# Side-chain swaps in a minibinder against a bacterial FMN reductase-like protein

The surface that the binder covered was made of two helices and neighbouring loops, with a hydrophobic middle and a largely charged rim. It belonged to a bacterial NADPH-dependent FMN reductase-like domain-containing protein, and the 64-residue binder laid its first two helices across it. All structures and outcomes here were predicted by computation, with no experimental test.

Target sequence: MSKFYVPIILGSTRRGRKSERVARFVHARMSKRENLETEVLDLLDYNFPIMEERLRFDENPPPHVREFSEKIARSDSVVIVTPEYNHGYPGVLKNALDYLLPEYKRKPIGIVTVSGGNFGGINCLEQLRLVTLGFGAFPIPASLPISRVQESFDEEGNPQEAFYEKNAENFINEVLWFAEAIRTQREKGETR

Starting binder: MSEEDKLSVEHLMELLKFYVQSGLDAPRAAREIIELLREAGNDEGARMVQRAYAELLAEDEEAR

Structure prediction before any mutation:
Amino acid sequence: MSKFYVPIILGSTRRGRKSERVARFVHARMSKRENLETEVLDLLDYNFPIMEERLRFDENPPPHVREFSEKIARSDSVVIVTPEYNHGYPGVLKNALDYLLPEYKRKPIGIVTVSGGNFGGINCLEQLRLVTLGFGAFPIPASLPISRVQESFDEEGNPQEAFYEKNAENFINEVLWFAEAIRTQREKGETR
Amino acid sequence: MSEEDKLSVEHLMELLKFYVQSGLDAPRAAREIIELLREAGNDEGARMVQRAYAELLAEDEEAR
Repeated sequence: MSKFYVPIILGSTRRGRKSERVARFVHARMSKRENLETEVLDLLDYNFPIMEERLRFDENPPPHVREFSEKIARSDSVVIVTPEYNHGYPGVLKNALDYLLPEYKRKPIGIVTVSGGNFGGINCLEQLRLVTLGFGAFPIPASLPISRVQESFDEEGNPQEAFYEKNAENFINEVLWFAEAIRTQREKGETR
Repeated sequence: MSEEDKLSVEHLMELLKFYVQSGLDAPRAAREIIELLREAGNDEGARMVQRAYAELLAEDEEAR
């Protein structure tokens, strides 16, 4: 079986964003898996303009939209790392997601929510589950809520509480579990 | 079905159960899961998911 490819979308561009700490942490944990290729797709780097048309209908898409599409399309799963803003997720994340559609079809999605407060972004999680299902993706039951990020993670993405390492491993296992289940069936359909 | 196919079907049924119980868009997910299995030639798995989904809807209605 070929390696899994599971990119991480870092869904915030806010100055001083602490969700970057969590993206570094998740990336470090996923990078230790020998059967898993991963990378951070940082929306700050993509700098997508406000969406005026989806890629599939746009002969001249903005820079990097095709690159983003290709990475999502070839992935076995996607992990989204996002802060919770006012019970929702950042507008830049929705904007980036809206550029694509067929790339999400049947895609397992793992959701990591980041909060400065004690509840780990549970409202944001609920909204993203609705949104990703609306795109035709499969948000998985497991999630990784991060509370009090300014205290729980340092700037290098090291957790200050030991339970986050265990929770991340369980979350990654679930991501790969669903990725394998779906890839197994998809690949049989492609060779028929 | 192979053991690998059985495990895939079990995982996909767990996913569908999660959507029904959470009030998410389970009908759309069910259609996509069944189509995925049919495209793979896993007609037995597709029928299992179809049956399991119908049972989940019946249980959810009775719980109301």

Each variant was made from the running best and compared with it.

## Arginine in place of Leu7

Leu7, on the binder's first helix, had no lasting contact with the target. The predicted effect of arginine on affinity was beneficial, and this variant became the running best. Arginine found no stable partner either, and binder Glu4 lost its hydrogen bond to target Thr184, so the contacts did not explain the gain.

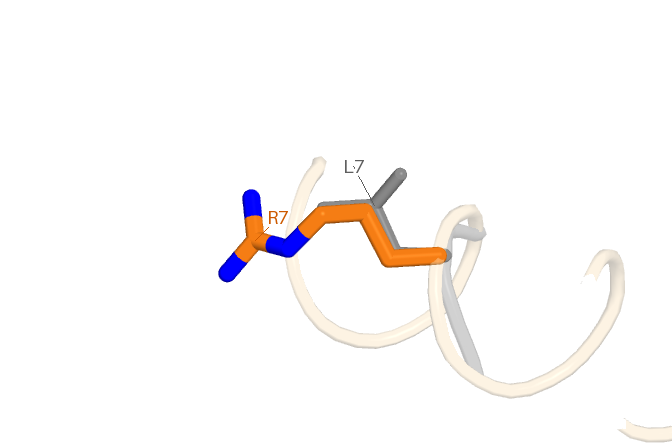
Arginine (orange) in place of Leu7 (gray), with no target residue (blue in other close-ups) near enough to draw. These views use one predicted model apiece and draw its polar contacts as dashes; the description keeps to bonds found in a majority of the models.

## Aspartate in place of Ile33

Ile33, on the binder's second helix, rested against target Phe138. With aspartate, predicted binding was greatly diminished, and the swap was dropped. The variant could not be placed reliably on the target, probably because a carboxylate was costly to bury beside an aromatic ring.

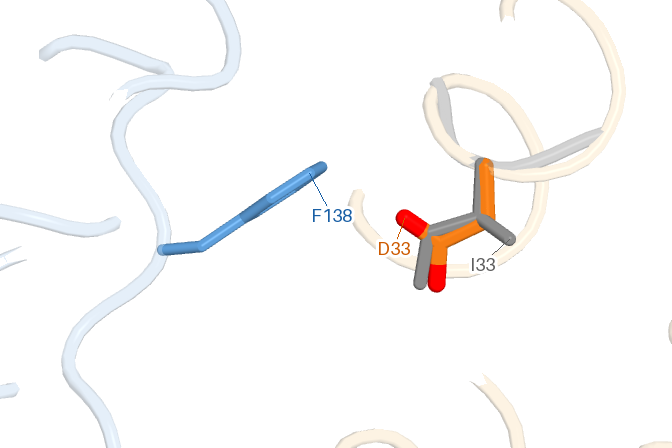
Aspartate in place of Ile33, overlaid on the earlier design's pose beside target Phe138.

## Methionine in place of Glu32

Binder Glu32, also on the second helix, formed a salt bridge with target Arg106 and touched Phe138. There was reason to expect weaker binding with methionine, so glutamate stayed. Methionine lay against target Arg106, Gly136 and Phe138, but that packing apparently did not repay the lost charge pair.

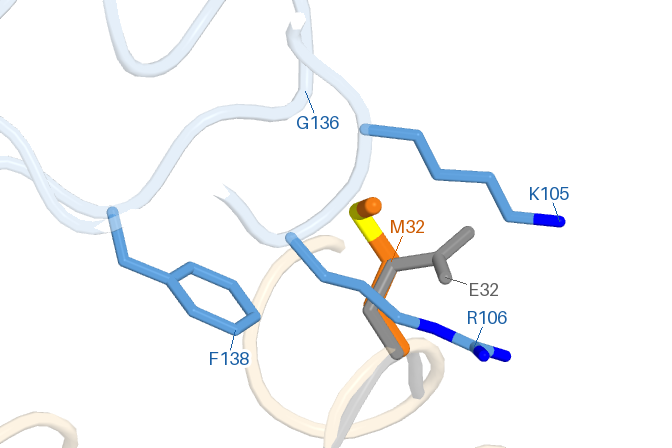
Methionine in place of Glu32, with target Lys105, Arg106, Gly136 and Phe138.

## Arginine in place of Glu4

Near the binder's N-terminus, Glu4 touched target Thr184 and paired with Lys188. The predicted call on arginine was no real change in binding, and it was not kept. It gave up the salt bridge and met target Met1 and Thr184, suggesting that this peripheral charge pair was dispensable.

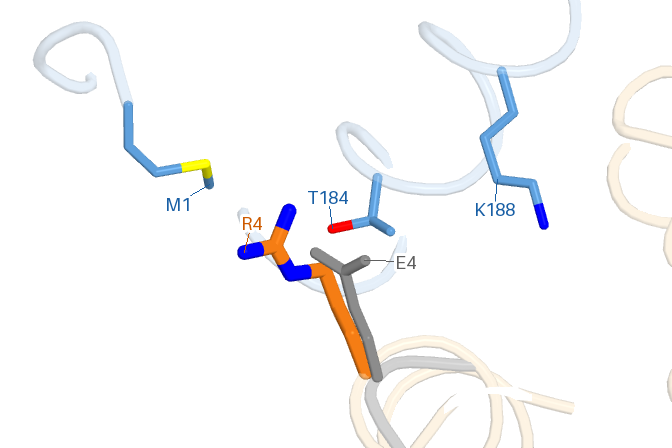
Arginine in place of Glu4, with target Met1, Thr184 and Lys188.

## Methionine in place of Tyr19

Tyr19, late in the binder's first helix, sat against target Leu133 and Pro139 and hydrogen-bonded to the Pro139 backbone. In the modelling, methionine appeared to compromise binding severely, and tyrosine stayed. Methionine touched the same residues plus target Phe138, but the hydrogen bond was gone and binder Leu15 left target Pro141. Losing both ring and hydroxyl was the likely cost.

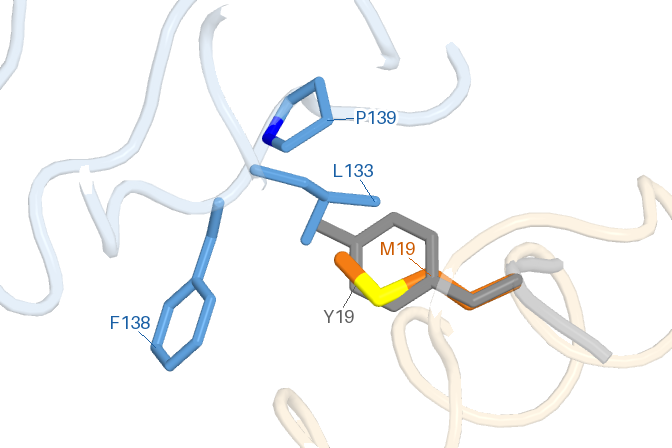
Methionine in place of Tyr19, with target Leu133, Phe138 and Pro139.

## Tryptophan in place of Ala40

Ala40, at the end of the binder's second helix, lay against target Gln185. The computed effect of tryptophan on affinity was strongly detrimental, and it was discarded. The indole reached target Ile182, Gln185, Arg186 and Gly189, while binder Leu36 lost hold of the first two. Its bulk may have wedged the helices apart.

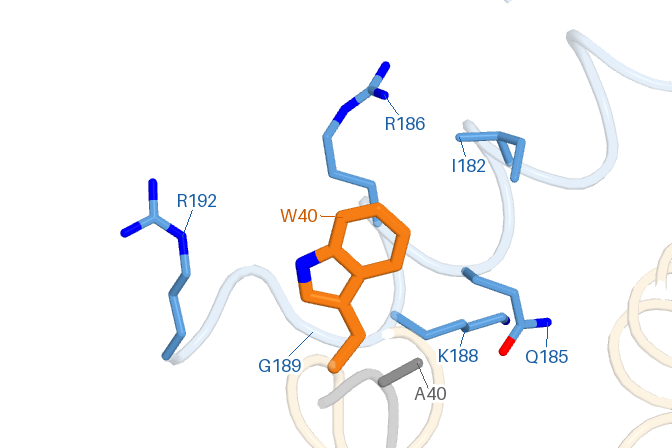
Tryptophan in place of Ala40, with target Ile182, Gln185, Arg186 and Gly189.

## Lysine in place of Arg28

Arg28, early in the binder's second helix, touched target Gly134 and hydrogen-bonded to its backbone. With lysine, predicted binding was preserved, and the running best stood. Lysine kept the hydrogen bond, which was perhaps all this position needed.

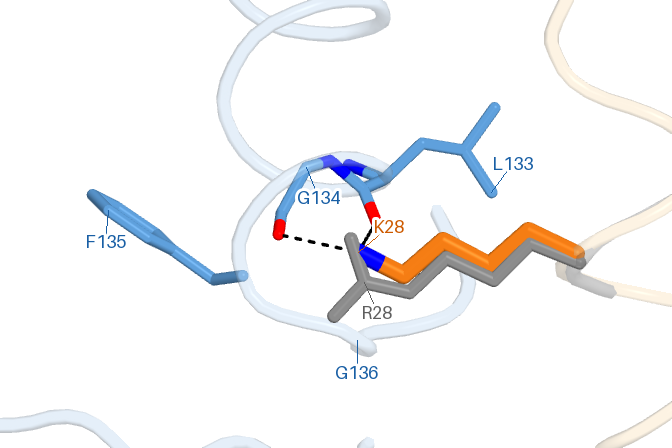
Lysine in place of Arg28, beside target Leu133 through Gly136.

## Arginine in place of Ala40

This swap replaced the binder methyl group that met target Gln185 with a long, charged chain. Much weaker binding was to be expected, and alanine stayed. Arginine contacted target Gln185 and Arg186, while binder Leu36 parted from target Ile182 and Arg186. Crowding again seemed likely, possibly worsened by nearby positive charge.

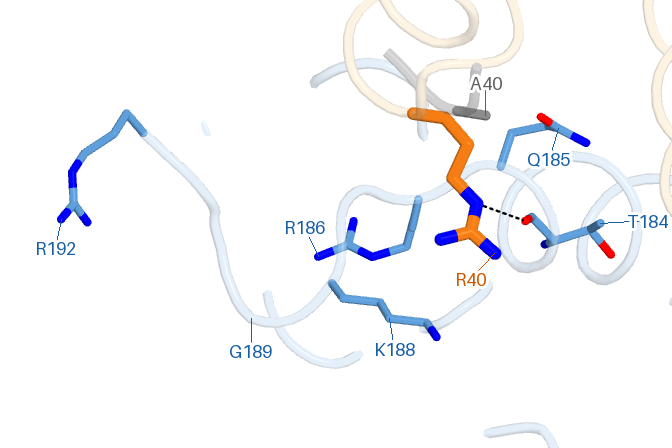
Arginine in place of Ala40, with target Gln185, Arg186, Lys188 and Arg192.

## Phenylalanine in place of Tyr19

Phenylalanine retained the ring of binder Tyr19 but lacked the hydroxyl that bonded to the target's Pro139 backbone. The prediction was reduced binding, and the swap was not kept. The ring lay against target Leu133, Phe138 and Pro139, and binder Leu15 again left target Pro141. The loss was smaller than with methionine, suggesting that ring and hydroxyl each contributed.

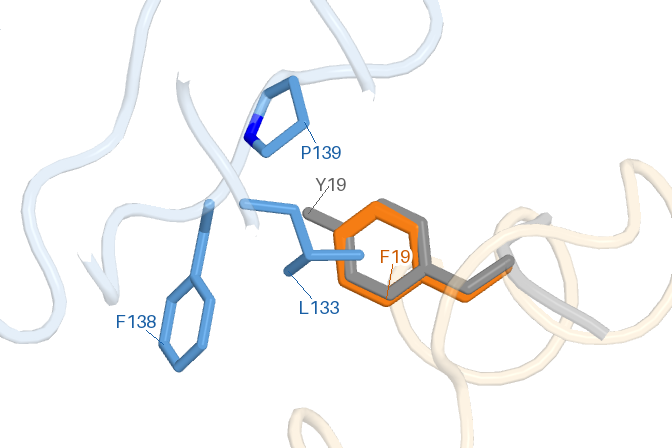
Phenylalanine in place of Tyr19, with target Leu133, Phe138 and Pro139.

## Glutamine in place of Arg28

Glutamine removed the charge from binder Arg28, the partner of the target's Gly134 backbone. As modelled, the swap appeared neutral for binding, and arginine remained. Glutamine bonded to the backbone of target Leu133 instead, so an uncharged donor seemed to serve equally well.

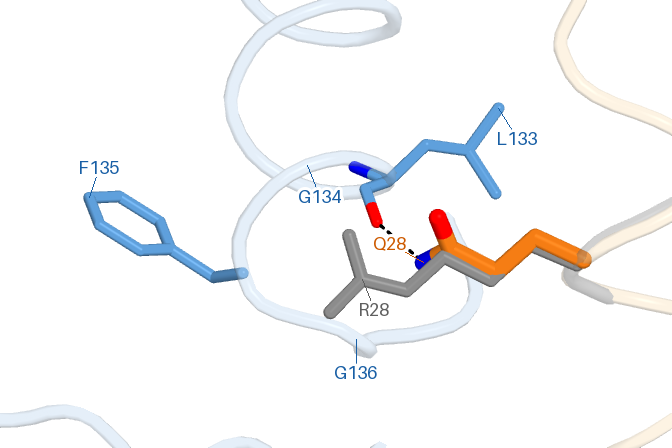
Glutamine in place of Arg28, beside target Leu133 through Gly136.

## Leucine in place of Ala40

Leucine put a branched hydrophobic group where binder Ala40 met target Gln185. Its predicted effect on affinity was severely detrimental, and it was dropped. No trustworthy arrangement of the complex emerged. Since aromatic, charged and aliphatic replacements all fared badly, size was the likeliest common cause.

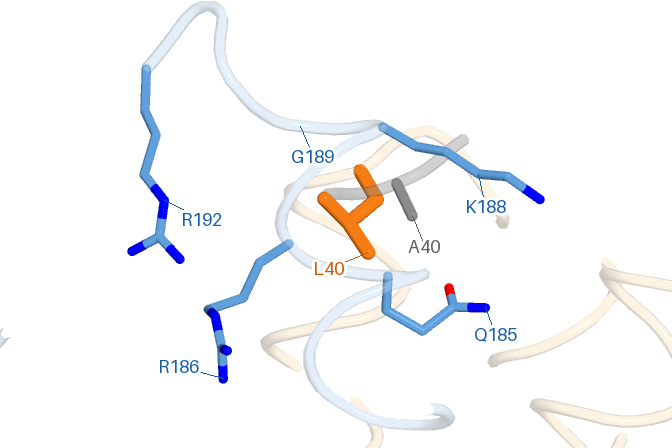
Leucine in place of Ala40, with target Gln185, Arg186 and Gly189.

## Methionine in place of Leu12

Leu12, midway along the binder's first helix, leaned on target Ile182. With methionine, computed binding was about the same, and leucine stayed. Methionine also reached target Gln185, but binder Ser8 and His11 lost hydrogen bonds to target Gln185 and Trp177, respectively. Gains and losses may have cancelled.

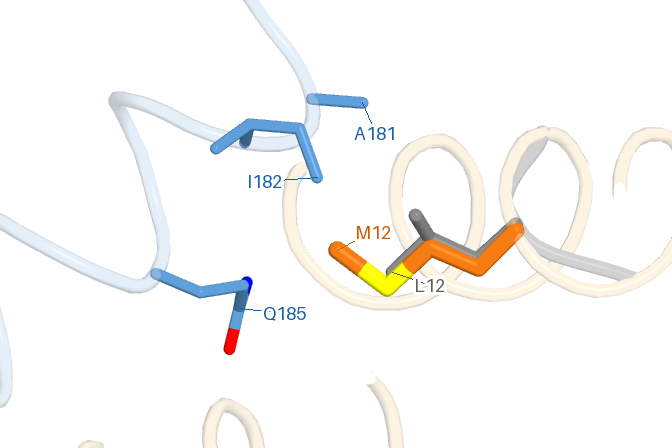
Methionine in place of Leu12, with target Ala181, Ile182 and Gln185.

## Alanine in place of His11

His11, on the binder's first helix, touched target Trp177, Phe178 and Ala181 and hydrogen-bonded to the tryptophan. There was reason to expect stronger binding with alanine, and this variant, still carrying Arg7, became the running best.

Alanine stayed in contact with both aromatic residues. Binder Glu10 gained target Trp177, binder Leu15 shifted from target Pro141 to Ile140, and binder Arg28 no longer packed against target Gly134. A small, helix-favoring residue may have let the helix settle better, outweighing the lost hydrogen bond.

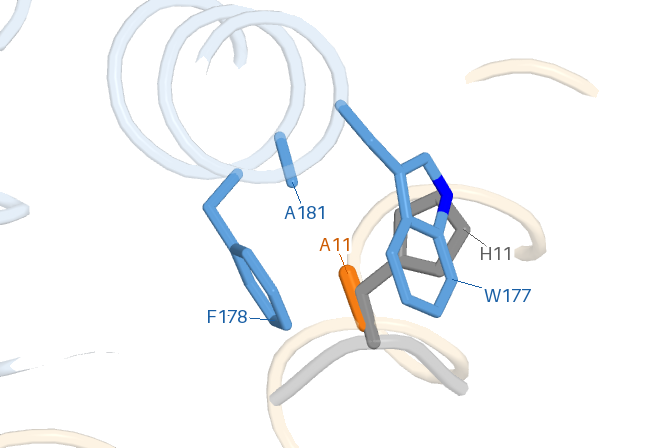
Alanine in place of His11, with target Trp177, Phe178 and Ala181.

## Arginine in place of Glu4, alongside Ala11

In the new running best, binder Glu4 still touched target Thr184 and paired with Lys188. The predicted call on arginine was again unchanged binding, and glutamate stayed. Arginine lay against target Thr184 and hydrogen-bonded to it, another hint that the salt bridge was replaceable.

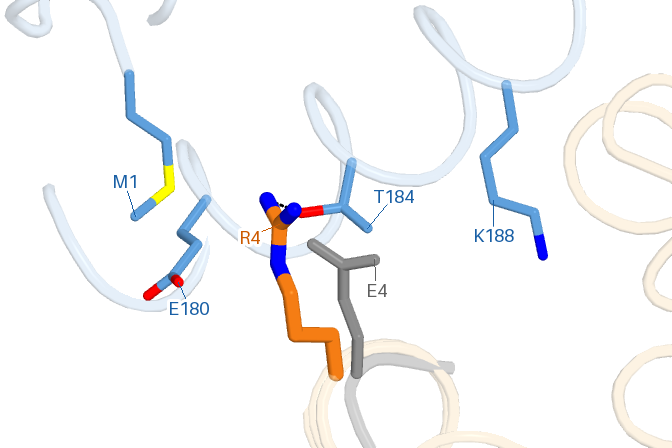
Arginine in place of Glu4, with target Met1, Glu180, Thr184 and Lys188.

## Methionine in place of Glu14

Glu14, on the binder's first helix, lay alongside target Trp177. Methionine appeared neutral for modelled binding and was not carried forward. It kept the same contact, so extra hydrophobicity here seemed to offer little.

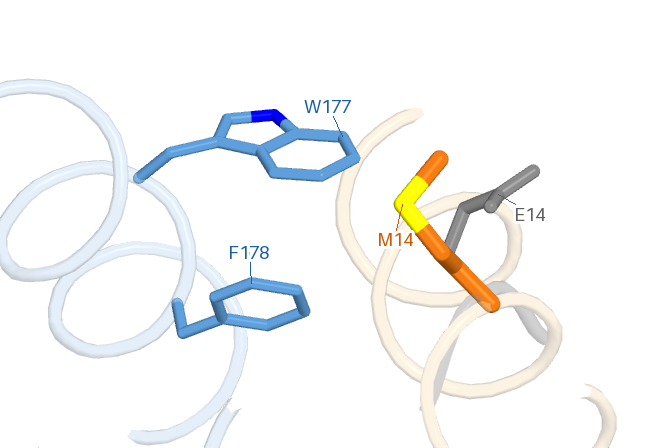
Methionine in place of Glu14, with target Trp177 and Phe178.

## Phenylalanine in place of Leu12

Binder Leu12 still rested on target Ile182. No effect on affinity was expected from phenylalanine, and leucine remained. The ring spread over target Ala181, Ile182 and Gln185, and binder Arg7 paired with target Glu180, but binder Asn42 lost its hydrogen bond to target Gln185. As with methionine, broader packing may have been offset nearby.

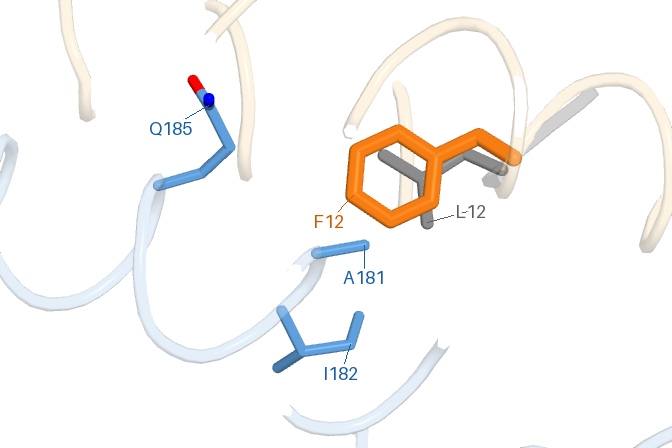
Phenylalanine in place of Leu12, with target Ala181, Ile182 and Gln185.

## The final design and what the target wanted

The best design carried arginine in place of Leu7 and alanine in place of His11. It was predicted to bind far better than the start, with a confidently modelled interface.

Final binder: MSEEDKRSVEALMELLKFYVQSGLDAPRAAREIIELLREAGNDEGARMVQRAYAELLAEDEEAR

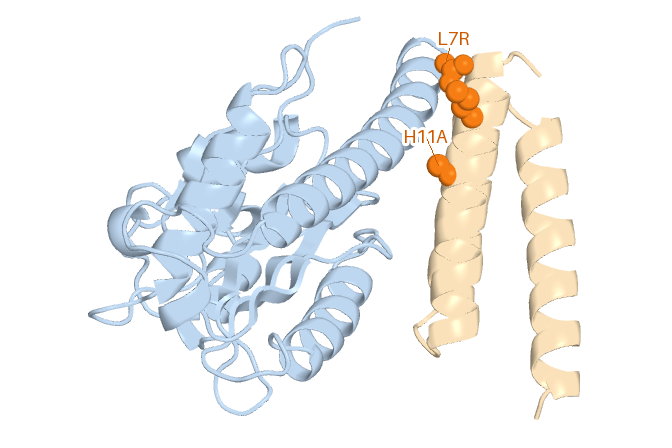
The final complex, with the target pale blue, the binder pale orange, and binder Arg7 and Ala11 as orange spheres.

The predictions favored a hydrophobic centre, with binder Ile33 against target Phe138 and binder Tyr19 offering both its ring and a hydrogen bond to the target's Pro139 backbone. Binder Leu15, Phe18, Leu24 and Leu36 extended that packing, though they were never varied. Along the target helix from Trp177 to Gln185, the predictions favored alanine at binder positions 11 and 40. They also favored glutamate at binder position 32, opposite target Arg106, and, for unclear reasons, arginine at 7.

Binder positions 4, 12 and 14 tolerated the swaps tried, and 28 accepted other hydrogen-bond donors. The changes to avoid, by these predictions, were a negative charge at 33, loss of the salt bridge at 32, loss of the tyrosine hydroxyl at 19, and bulk at 40, even when the larger side chain touched more of the target.